Researcher: The target is a Rieske 2Fe-2S domain-containing protein from a Bacteroidota bacterium: MFFKKETTWVKLFDSAAAVHNRVKVGHVTTIDVSGKKICLAHTTEGLFAVNDKCPHNGASLGNGFCTAEGSVVCPLHRYHFDLKTGRAKSGLGDFVQPYPIEIREDGVFVGFEKTVFTLF

The starting nanobody, numbered sequentially: QVQLQESGGGLVQPGGSLRLSCAASGFTLSTSYSRWYRQAPGEEREFVAFIFGSEGITNYADSVKGRFTISRDNGKNTLYLQMNSLKPEDTAVYFCVATRRSYNTSWGQGTQVTVSS

Predicted complex (target, then binder):
């Protein structure tokens, strides 16, 4: 029984300028990627993506903001989620799915990872 | 094999200028999130400026805006920080920092900038 990770990369933007025009540093925005809503955060450490739905009450994280400490903050009750791991800063086990971002010469991409079972 | 090597620090009088360089090896700066941080004695590290994307989109901390310019030479794979109108409060160790795919962050060793009469 073996598990393998596969990533599908989807282009979000054609350029860094397009990112900058859409989301300024310290800000977040919601992006619909083929029916999946993600929250894109622009920080001084880079670009981060997490699932847009806050696990507490379904609020859109894209209506919140991000911090220099690397969190997105839910607009409703100000819960903090780590942008790299998706874990709540409270330590209560709440989670938002993080997605990797790649900067390439032809644009900015988000990855959707899944674990697939193989019988190798 | 990933390395960031800073140079160009030194002692300079108030109002003077310095240009910091950061030579990158083992990865390409234009496909990374590249930036400068600084740390004064007894203080936390402070963001200075970033450059990202092939067009070189830049952003600056308010404390350096208008005085410092971040730039990049893609042919030399080298990041620069031009520091003008230097003040004593700019005294710090300056670090070159780059974040690559999978959030791999590399830090240079730092270069000392001292602004003193």
């Amino acid at each position: 029984m073996f598990f393998k990770k596969e990533t599908t990369w989807v282009k979000l933007f054609d350029s860094a300028a397009a990112v900058h025009n859409r989301v300024k540093v310290g800000h977040v925005t919601t992006i619909d990627v083929s029916g999946k809503k993600i929250c894109l955060a622009h920080t001084t450490e880079g670009l981060f993506a997490v699932n847009d739905k806050c696990p507490h009450n379904g609020a859109s994280l894209g209506n919140g903001f991000c911090t220099a400490e690397g969190s997105v903050v839910c607009p409703l009750h100000r819960y903090h989620f780590d942008l790299k791991t998706g874990r709540a800063k409270s330590g209560l086990g709440d989670f938002v799915q993080p997605y990797p971002i790649e900067i390439r010469e032809d644009g900015v991409f988000v990855g959707f990872e899944k674990t697939v079972f193989t019988l190798f | 094999q990933v390395q960031l090597q800073e140079s160009g620090g030194g002692l300079v009088q108030p109002g003077g200028s310095l240009r910091l360089s950061c030579a990158a090896s083992g990865f390409t700066l234009s496909t990374s999130y590249s930036r400068w941080y600084r740390q004064a004695p007894g203080e936390e590290r402070e963001f200075v400026a970033f450059i990202f994307g092939s067009e070189g989109i830049t952003n600056y901390a308010d404390s350096v805006k208008g005085r410092f310019t971040i730039s990049r030479d893609n042919g030399k794979n080298t990041l620069y920080l031009q520091m003008n109108s230097l003040k004593p409060e700019d005294t710090a160790v300056y670090f070159c920092v780059a974040t690559r795919r999978s959030y791999n962050t590399s830090w240079g060793q730092g270069t000392q900038v001292t602004v003193s009469s």

How does it sit?

Modeller: All structures and outcomes here are computed, not measured. CDR1 lies against target His42 and Glu45, CDR2 covers the target's Ala16–His20 helix, and CDR3 follows the strand around target Glu102.

Researcher: Binder Tyr33 hydrogen-bonds to target His42 and Thr43, and binder Glu55 to target Ser15, Ala16 and Ala17. Do Y33N and E55Y push affinity up or down?

Modeller: Far down, in the prediction, with no reliable pose. Losing either hydrogen-bond network could explain it.

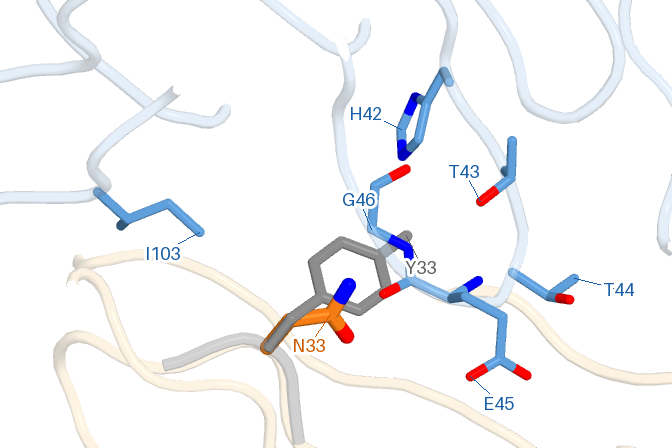
Y33N overlaid on the earlier pose near target His42 and Thr43, with the old side chain gray, the new orange and target residues blue. These views use one predicted model apiece and draw its polar contacts as dashes; a bond that most other predictions lack is treated as absent in the text.

Researcher: Any binding penalty from F52I with Y103L? Binder Phe52 contacts target Ala16, Val19, Leu47 and Ile103; binder Tyr103 contacts target Phe48, Pro100 and Ile101.

Modeller: Yes, a large predicted penalty. No convincing pose emerges, perhaps because two aromatic contacts go at once.

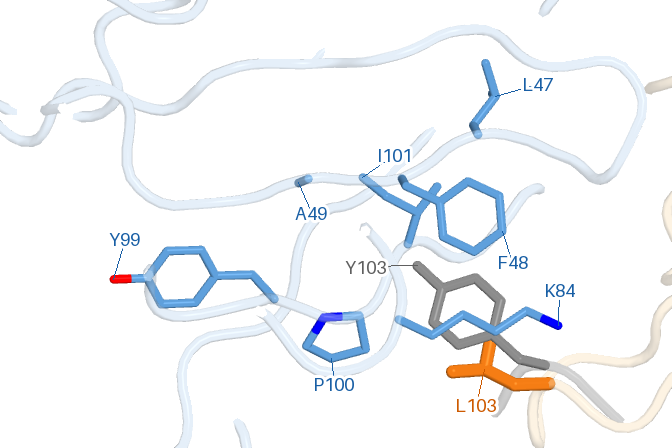
Y103L near target Phe48 and Pro100.

Researcher: What's the verdict on S30R with N59Q? Binder Ser30 grazes target Ile103 and Glu105, and binder Asn59 grazes target Val25.

Modeller: Unfavourable, with weaker predicted binding. Arginine forms a salt bridge with Glu105 and glutamine rests on Val25, so the contacts don't explain it.

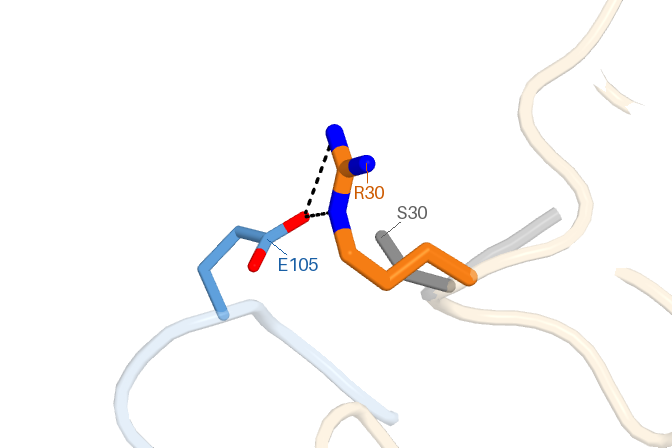
S30R beside target Glu105.

Researcher: Binder Ile57 touches target Ala16, Ala17 and His20, and binder Tyr103 still covers target Phe48. Which way do I57V and Y103D move affinity?

Modeller: Up, as modelled, making this the working design. Valine keeps those contacts and aspartate has no steady partner. Binder Arg101 gains target Trp9, while binder Ser102 meets Phe48 and pairs backbones with target Ile101. Removing the ring may let CDR3 settle closer.

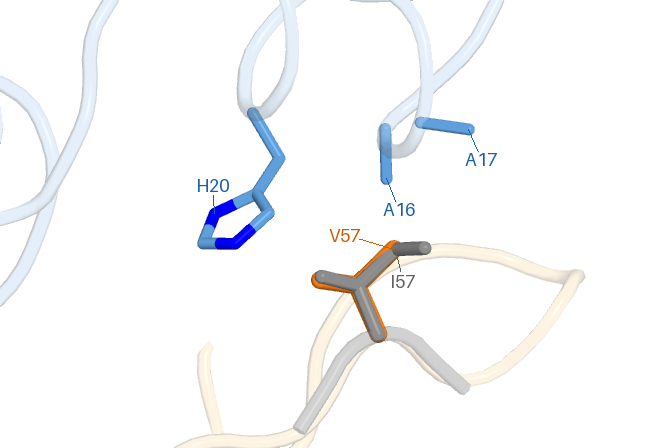
I57V against target Ala16, Ala17 and His20.

Researcher: Do S32Y and S102D cost any binding? Binder Ser32 skims target Ile103, and Ser102 has those new contacts.

Modeller: Yes, a great deal is the prediction, and the pose is uncertain. Added bulk or a charge beside target Phe48 could be responsible.

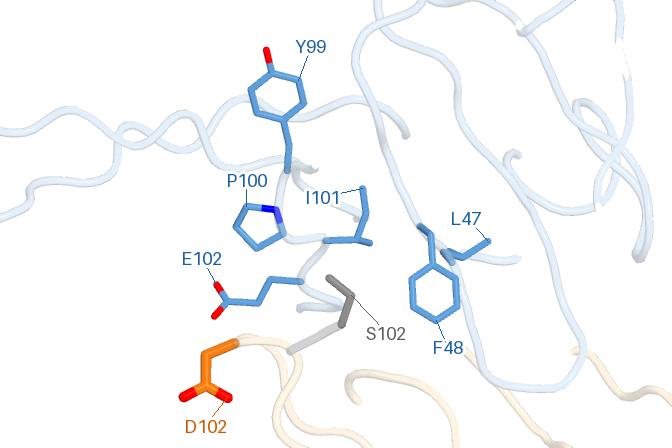
S102D overlaid on the earlier pose near target Phe48 and Ile101.

Researcher: Your verdict on R35N with S102I? Binder Arg35 hydrogen-bonds to target Glu45's backbone, and Ser102 to target Ile101's.

Modeller: Very unfavourable for predicted binding. Asparagine only brushes target Thr44, while isoleucine contacts target Phe48 and Lys84. Both backbone anchors disappear, which probably matters.

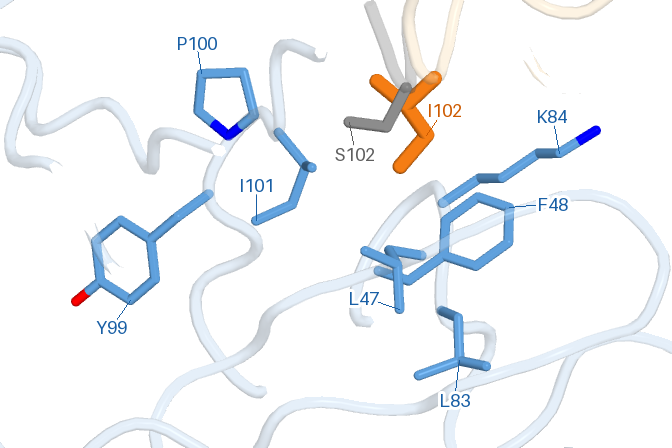
S102I near target Phe48 and Lys84.

Researcher: Binder Phe52 sits against target Ala16, Val19, His42 and Ile103, and binder Ser54 just reaches target Glu105. Does affinity rise or fall with F52W and S54R?

Modeller: It's predicted to rise, and both enter the working design. Tryptophan leaves His42 but adds target Leu47, Val108 and a hydrogen bond to His20; arginine forms a salt bridge with Glu105. Binder Arg100 also pairs backbones with Ile103. A fuller hydrophobic pocket and complementary charge may both help.

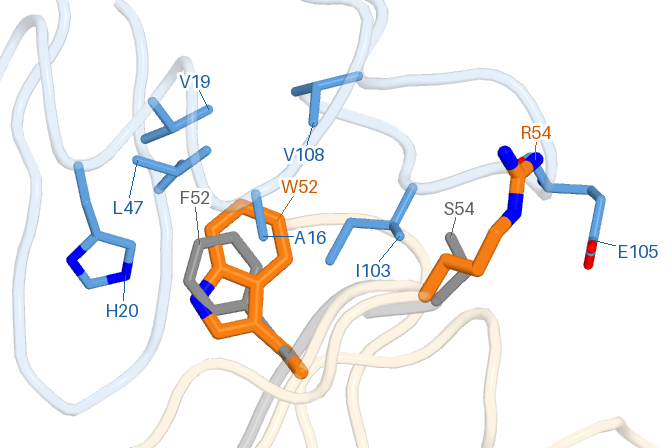
F52W and S54R near target Val19, His20, Val108 and Glu105.

Researcher: Any penalty from W52Y with S102Y? Trp52 fills that pocket, and Ser102 holds target Phe48 and Ile101.

Modeller: Yes, a predicted penalty. Binder Tyr52 hydrogen-bonds to target Ala16 but loses Val19, His20, Leu47 and Val108. Binder Tyr102 spreads over target Tyr99 and Pro100, which apparently cannot compensate for the emptier pocket and lost Ile101 bonds.

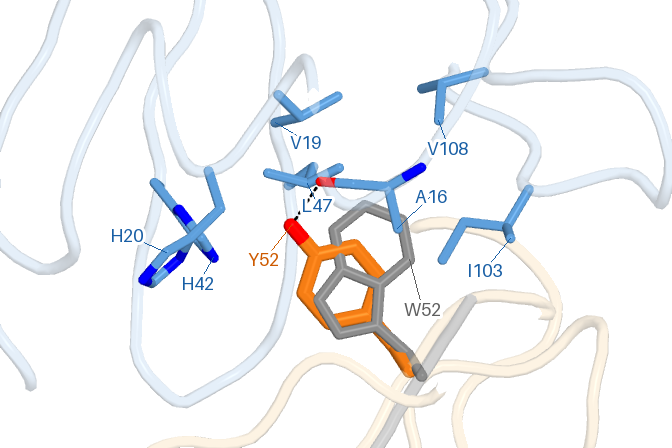
W52Y among target Ala16, Val19 and His20.

Researcher: How do you judge F50G with S102D? Binder Phe50 lies on target His20, Val25 and Thr44; Ser102 bonds to target Ile101.

Modeller: Very unfavourable, with far weaker predicted binding and no dependable pose. Glycine removes a broad nonpolar surface, though S102D, present in an earlier large drop, is also suspect.

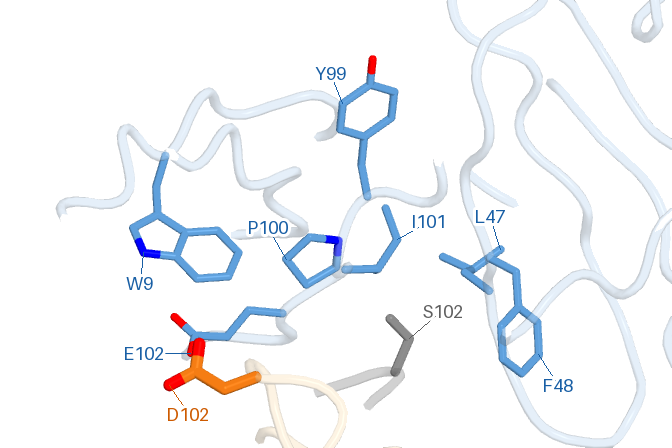
S102D overlaid on the earlier pose beside target Phe48 and Ile101.

Researcher: Binder Asn59 grazes target Val25, while binder Arg101 touches target Trp9 and forms a salt bridge with Glu102. Up or down for N59Y with R101N?

Modeller: Neither direction, the prediction suggests, so the working design stands. Tyrosine rests on Val25, and asparagine hydrogen-bonds to target Ile103's backbone. These may offset the lost salt bridge and CDR3 backbone pairing.

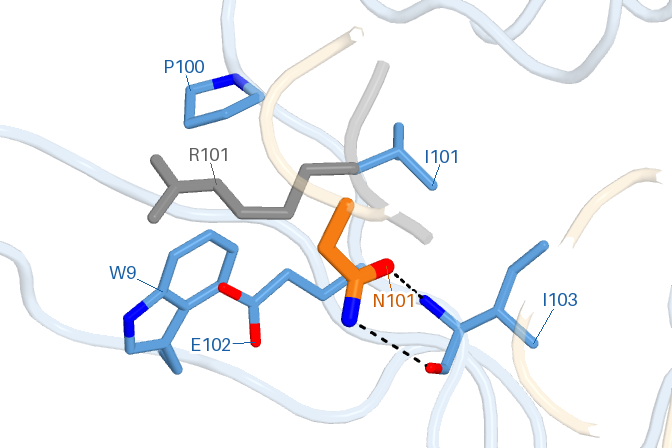
R101N near target Trp9, Glu102 and Ile103.

Researcher: Is there a binding cost to R100W with S102I? Binder Arg100 and Ser102 pair backbones with target Ile103 and Ile101, respectively.

Modeller: Yes, a large computed one. Tryptophan only skims Ile103, isoleucine touches target Pro100, and binder Tyr33 loses target His42. These side chains may pull CDR3 off the strand.

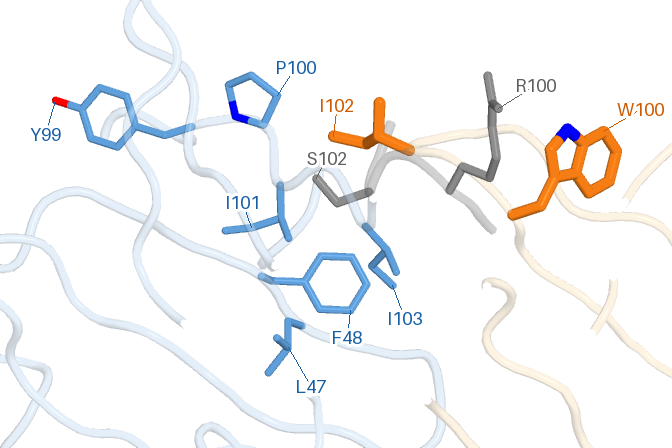
S102I and R100W near target Pro100, Ile101 and Ile103.

Researcher: And the verdict on T31Y with W52I? Binder Thr31 contacts target Arg104 and Glu105, and Trp52 occupies the pocket.

Modeller: Unfavourable: modelled binding weakens. Tyrosine keeps threonine's partners, but isoleucine reaches only target Ala16, probably underfilling the pocket.

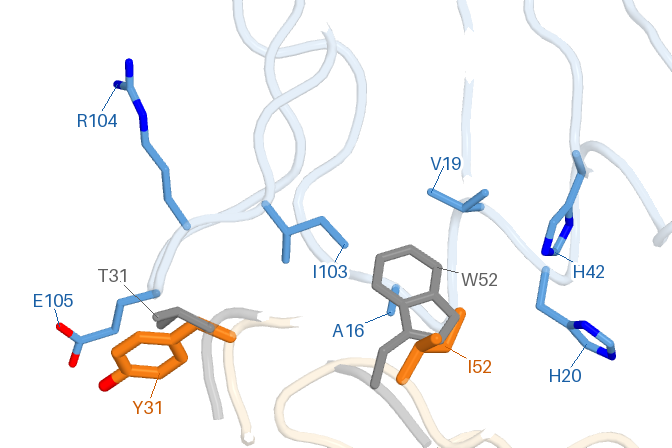
W52I and T31Y near target Ala16, Arg104 and Glu105.

Researcher: Binder Ser32 brushes target Ile103, and Glu55 hydrogen-bonds to the backbone of target Ala16 and Ala17. Where do S32L and E55Y take affinity?

Modeller: Sharply down, by prediction, without a trustworthy pose. Glutamate's charge plausibly suits the exposed backbone amides where that helix begins, although leucine could also crowd CDR1.

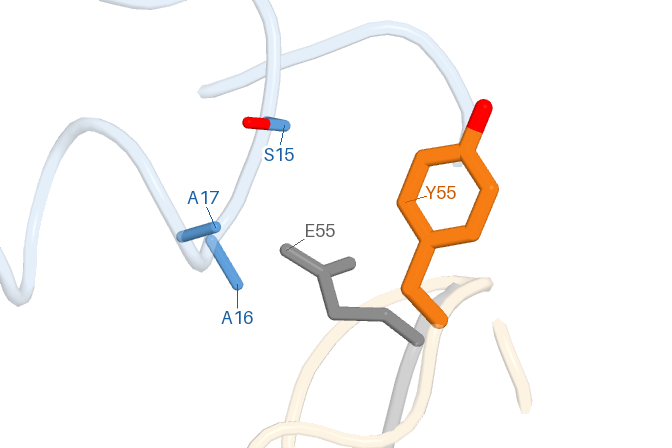
E55Y beside target Ser15, Ala16 and Ala17.

Researcher: Any penalty from S30G with T99S? Binder Ser30 grazes target Glu105; binder Thr99 grazes target Glu45 and Ile103.

Modeller: None; it's a predicted bonus, and both join the working design. Glycine makes no steady contact and serine keeps the same faint ones, leaving the gain unexplained.

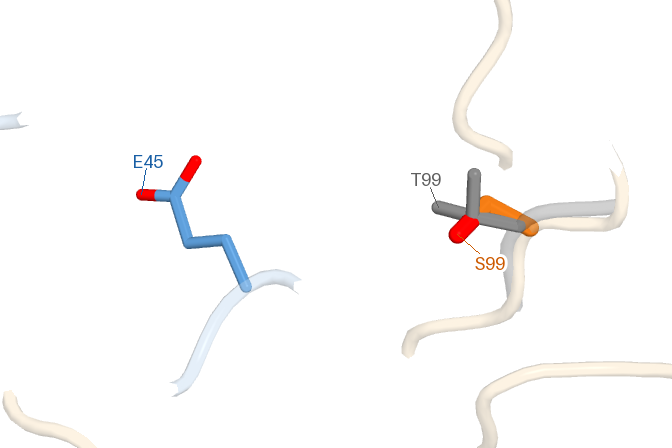
T99S near target Glu45.

Researcher: What's your assessment of R35W with F50L? Arg35 holds target Glu45, and Phe50 spans target His20, Val25 and Thr44.

Modeller: Unfavourable, with weaker binding expected. Tryptophan still touches Glu45 but hydrogen-bonds to Thr44's backbone instead, and leucine keeps only Thr44. Reduced coverage and the lost positive charge near Glu45 may both contribute.

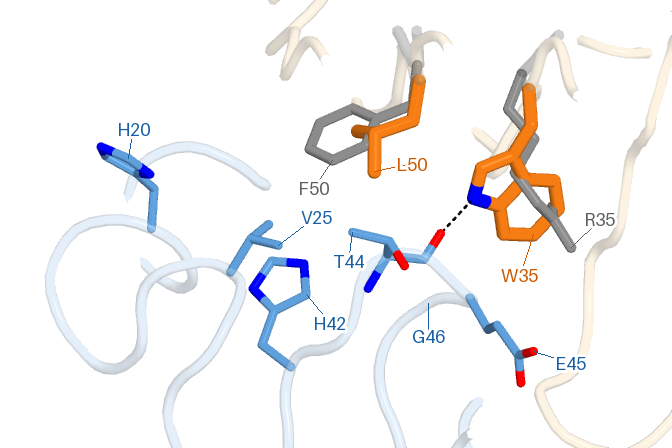
R35W and F50L near target His20, Val25, Thr44 and Glu45.

Researcher: Binder Arg54 now hydrogen-bonds to target Glu105's backbone, and Arg101 contacts target Trp9 and Glu102. Do R54V and R101Q raise or lower affinity?

Modeller: They lower it greatly in the prediction. Valine scarcely reaches Glu105; glutamine hydrogen-bonds to Glu102 but loses Trp9. Removing two positive charges from this acidic stretch may be too much, although the design with R101N held level.

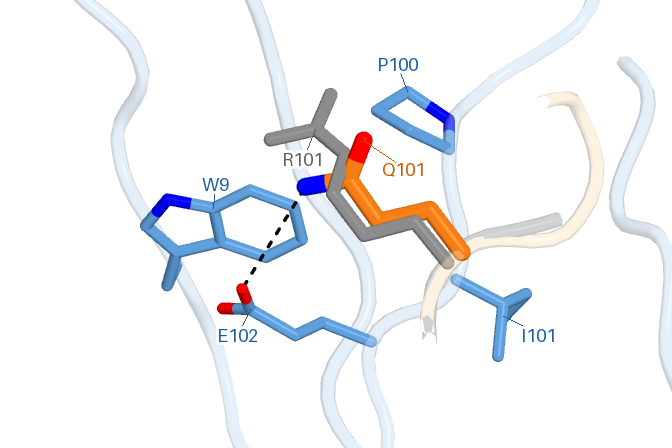
R101Q near target Trp9 and Glu102.

Researcher: Does binding pay a price for S102T with D103Y? Ser102 bonds to target Ile101, and binder Asp103 skims target Pro100.

Modeller: Yes, a predicted penalty. Threonine keeps only target Phe48, tyrosine lies on Pro100, and both CDR3 backbone pairings vanish. Extra bulk at either position may displace the loop.

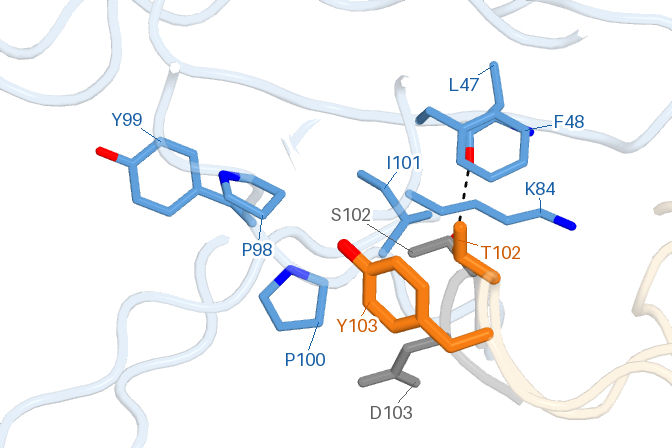
S102T and D103Y near target Phe48, Pro100 and Ile101.

Researcher: What's the verdict on W52Y with G53A? Trp52 fills the pocket, and binder Gly53 lightly touches target Ala16.

Modeller: Very unfavourable, as computed. Tyrosine contacts only target Ala16 and His42, alanine presses on Ala16, and binder Glu55 loses target Ala17. The added methyl may shift CDR2, compounding the poorer filling.

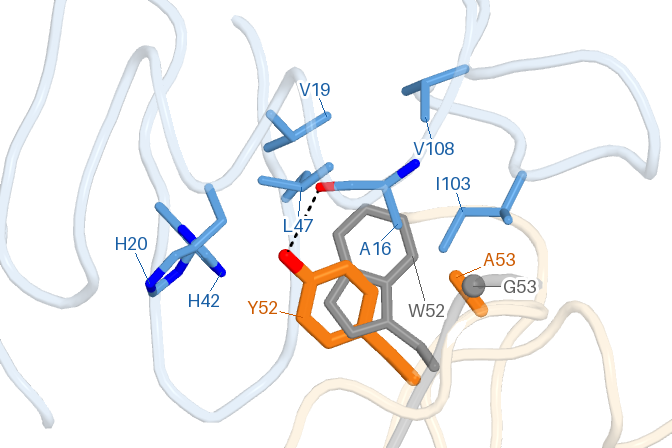
W52Y near target Ala16, His20 and His42.

Researcher: Gly53 sits by target Ala16, and Ser102 holds target Phe48 and Ile101. Is affinity up or down with G53T and S102G?

Modeller: Far down, the model predicts, with no credible pose. Threonine might crowd the helix, while glycine might leave CDR3 too flexible.

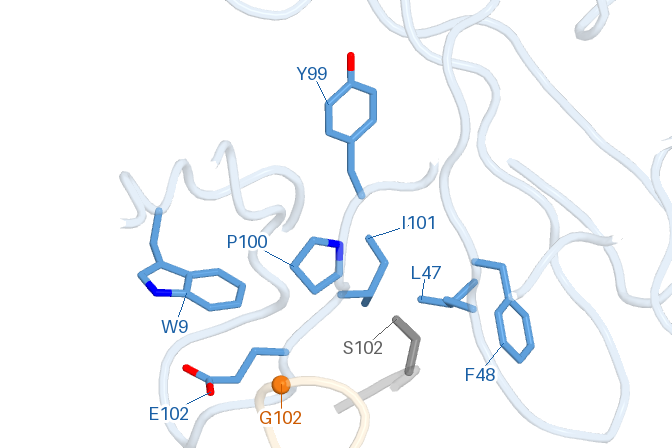
S102G overlaid on the earlier pose near target Phe48 and Ile101.

Researcher: Which design is best overall?

Modeller: The one carrying S30G, F52W, S54R, I57V, T99S and Y103D. It has a confidently modelled interface and far better predicted binding than the start: QVQLQESGGGLVQPGGSLRLSCAASGFTLGTSYSRWYRQAPGEEREFVAFIWGREGVTNYADSVKGRFTISRDNGKNTLYLQMNSLKPEDTAVYFCVASRRSDNTSWGQGTQVTVSS

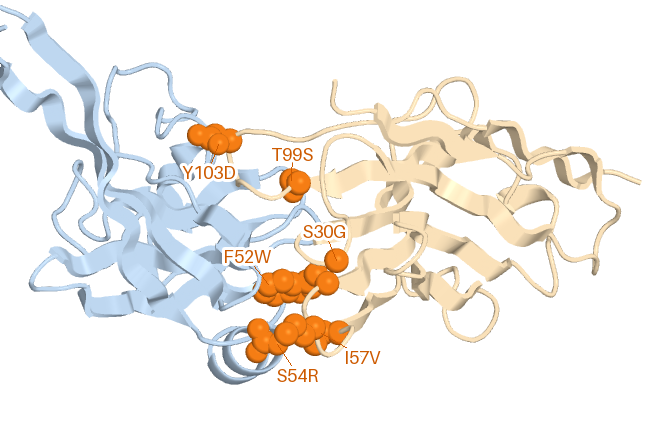
The final complex, target pale blue and binder pale orange, with changed side chains as orange spheres.

Researcher: So what does this target want from a binder?

Modeller: Mutations came in pairs, so individual roles are inferred. The predictions favour a large aromatic at binder position 52, with tryptophan filling the pocket around target Val19, Leu47 and Val108. Nearby they favour aromatic Phe50, tiny Gly53 and acidic Glu55 at the start of the target's helix. Binder Tyr33 and Arg35 supply hydrogen bonds to the target's His42–Glu45 segment, and binder Arg54 and Arg101 complement target Glu105 and Glu102.

In CDR3, they favour small, polar Ser102 and backbone pairing with target Ile101 and Ile103; every design replacing that serine fares worse. They argue against underfilling the pocket, adding bulk at binder positions 32, 53 or 102, and removing both Arg54 and Arg101.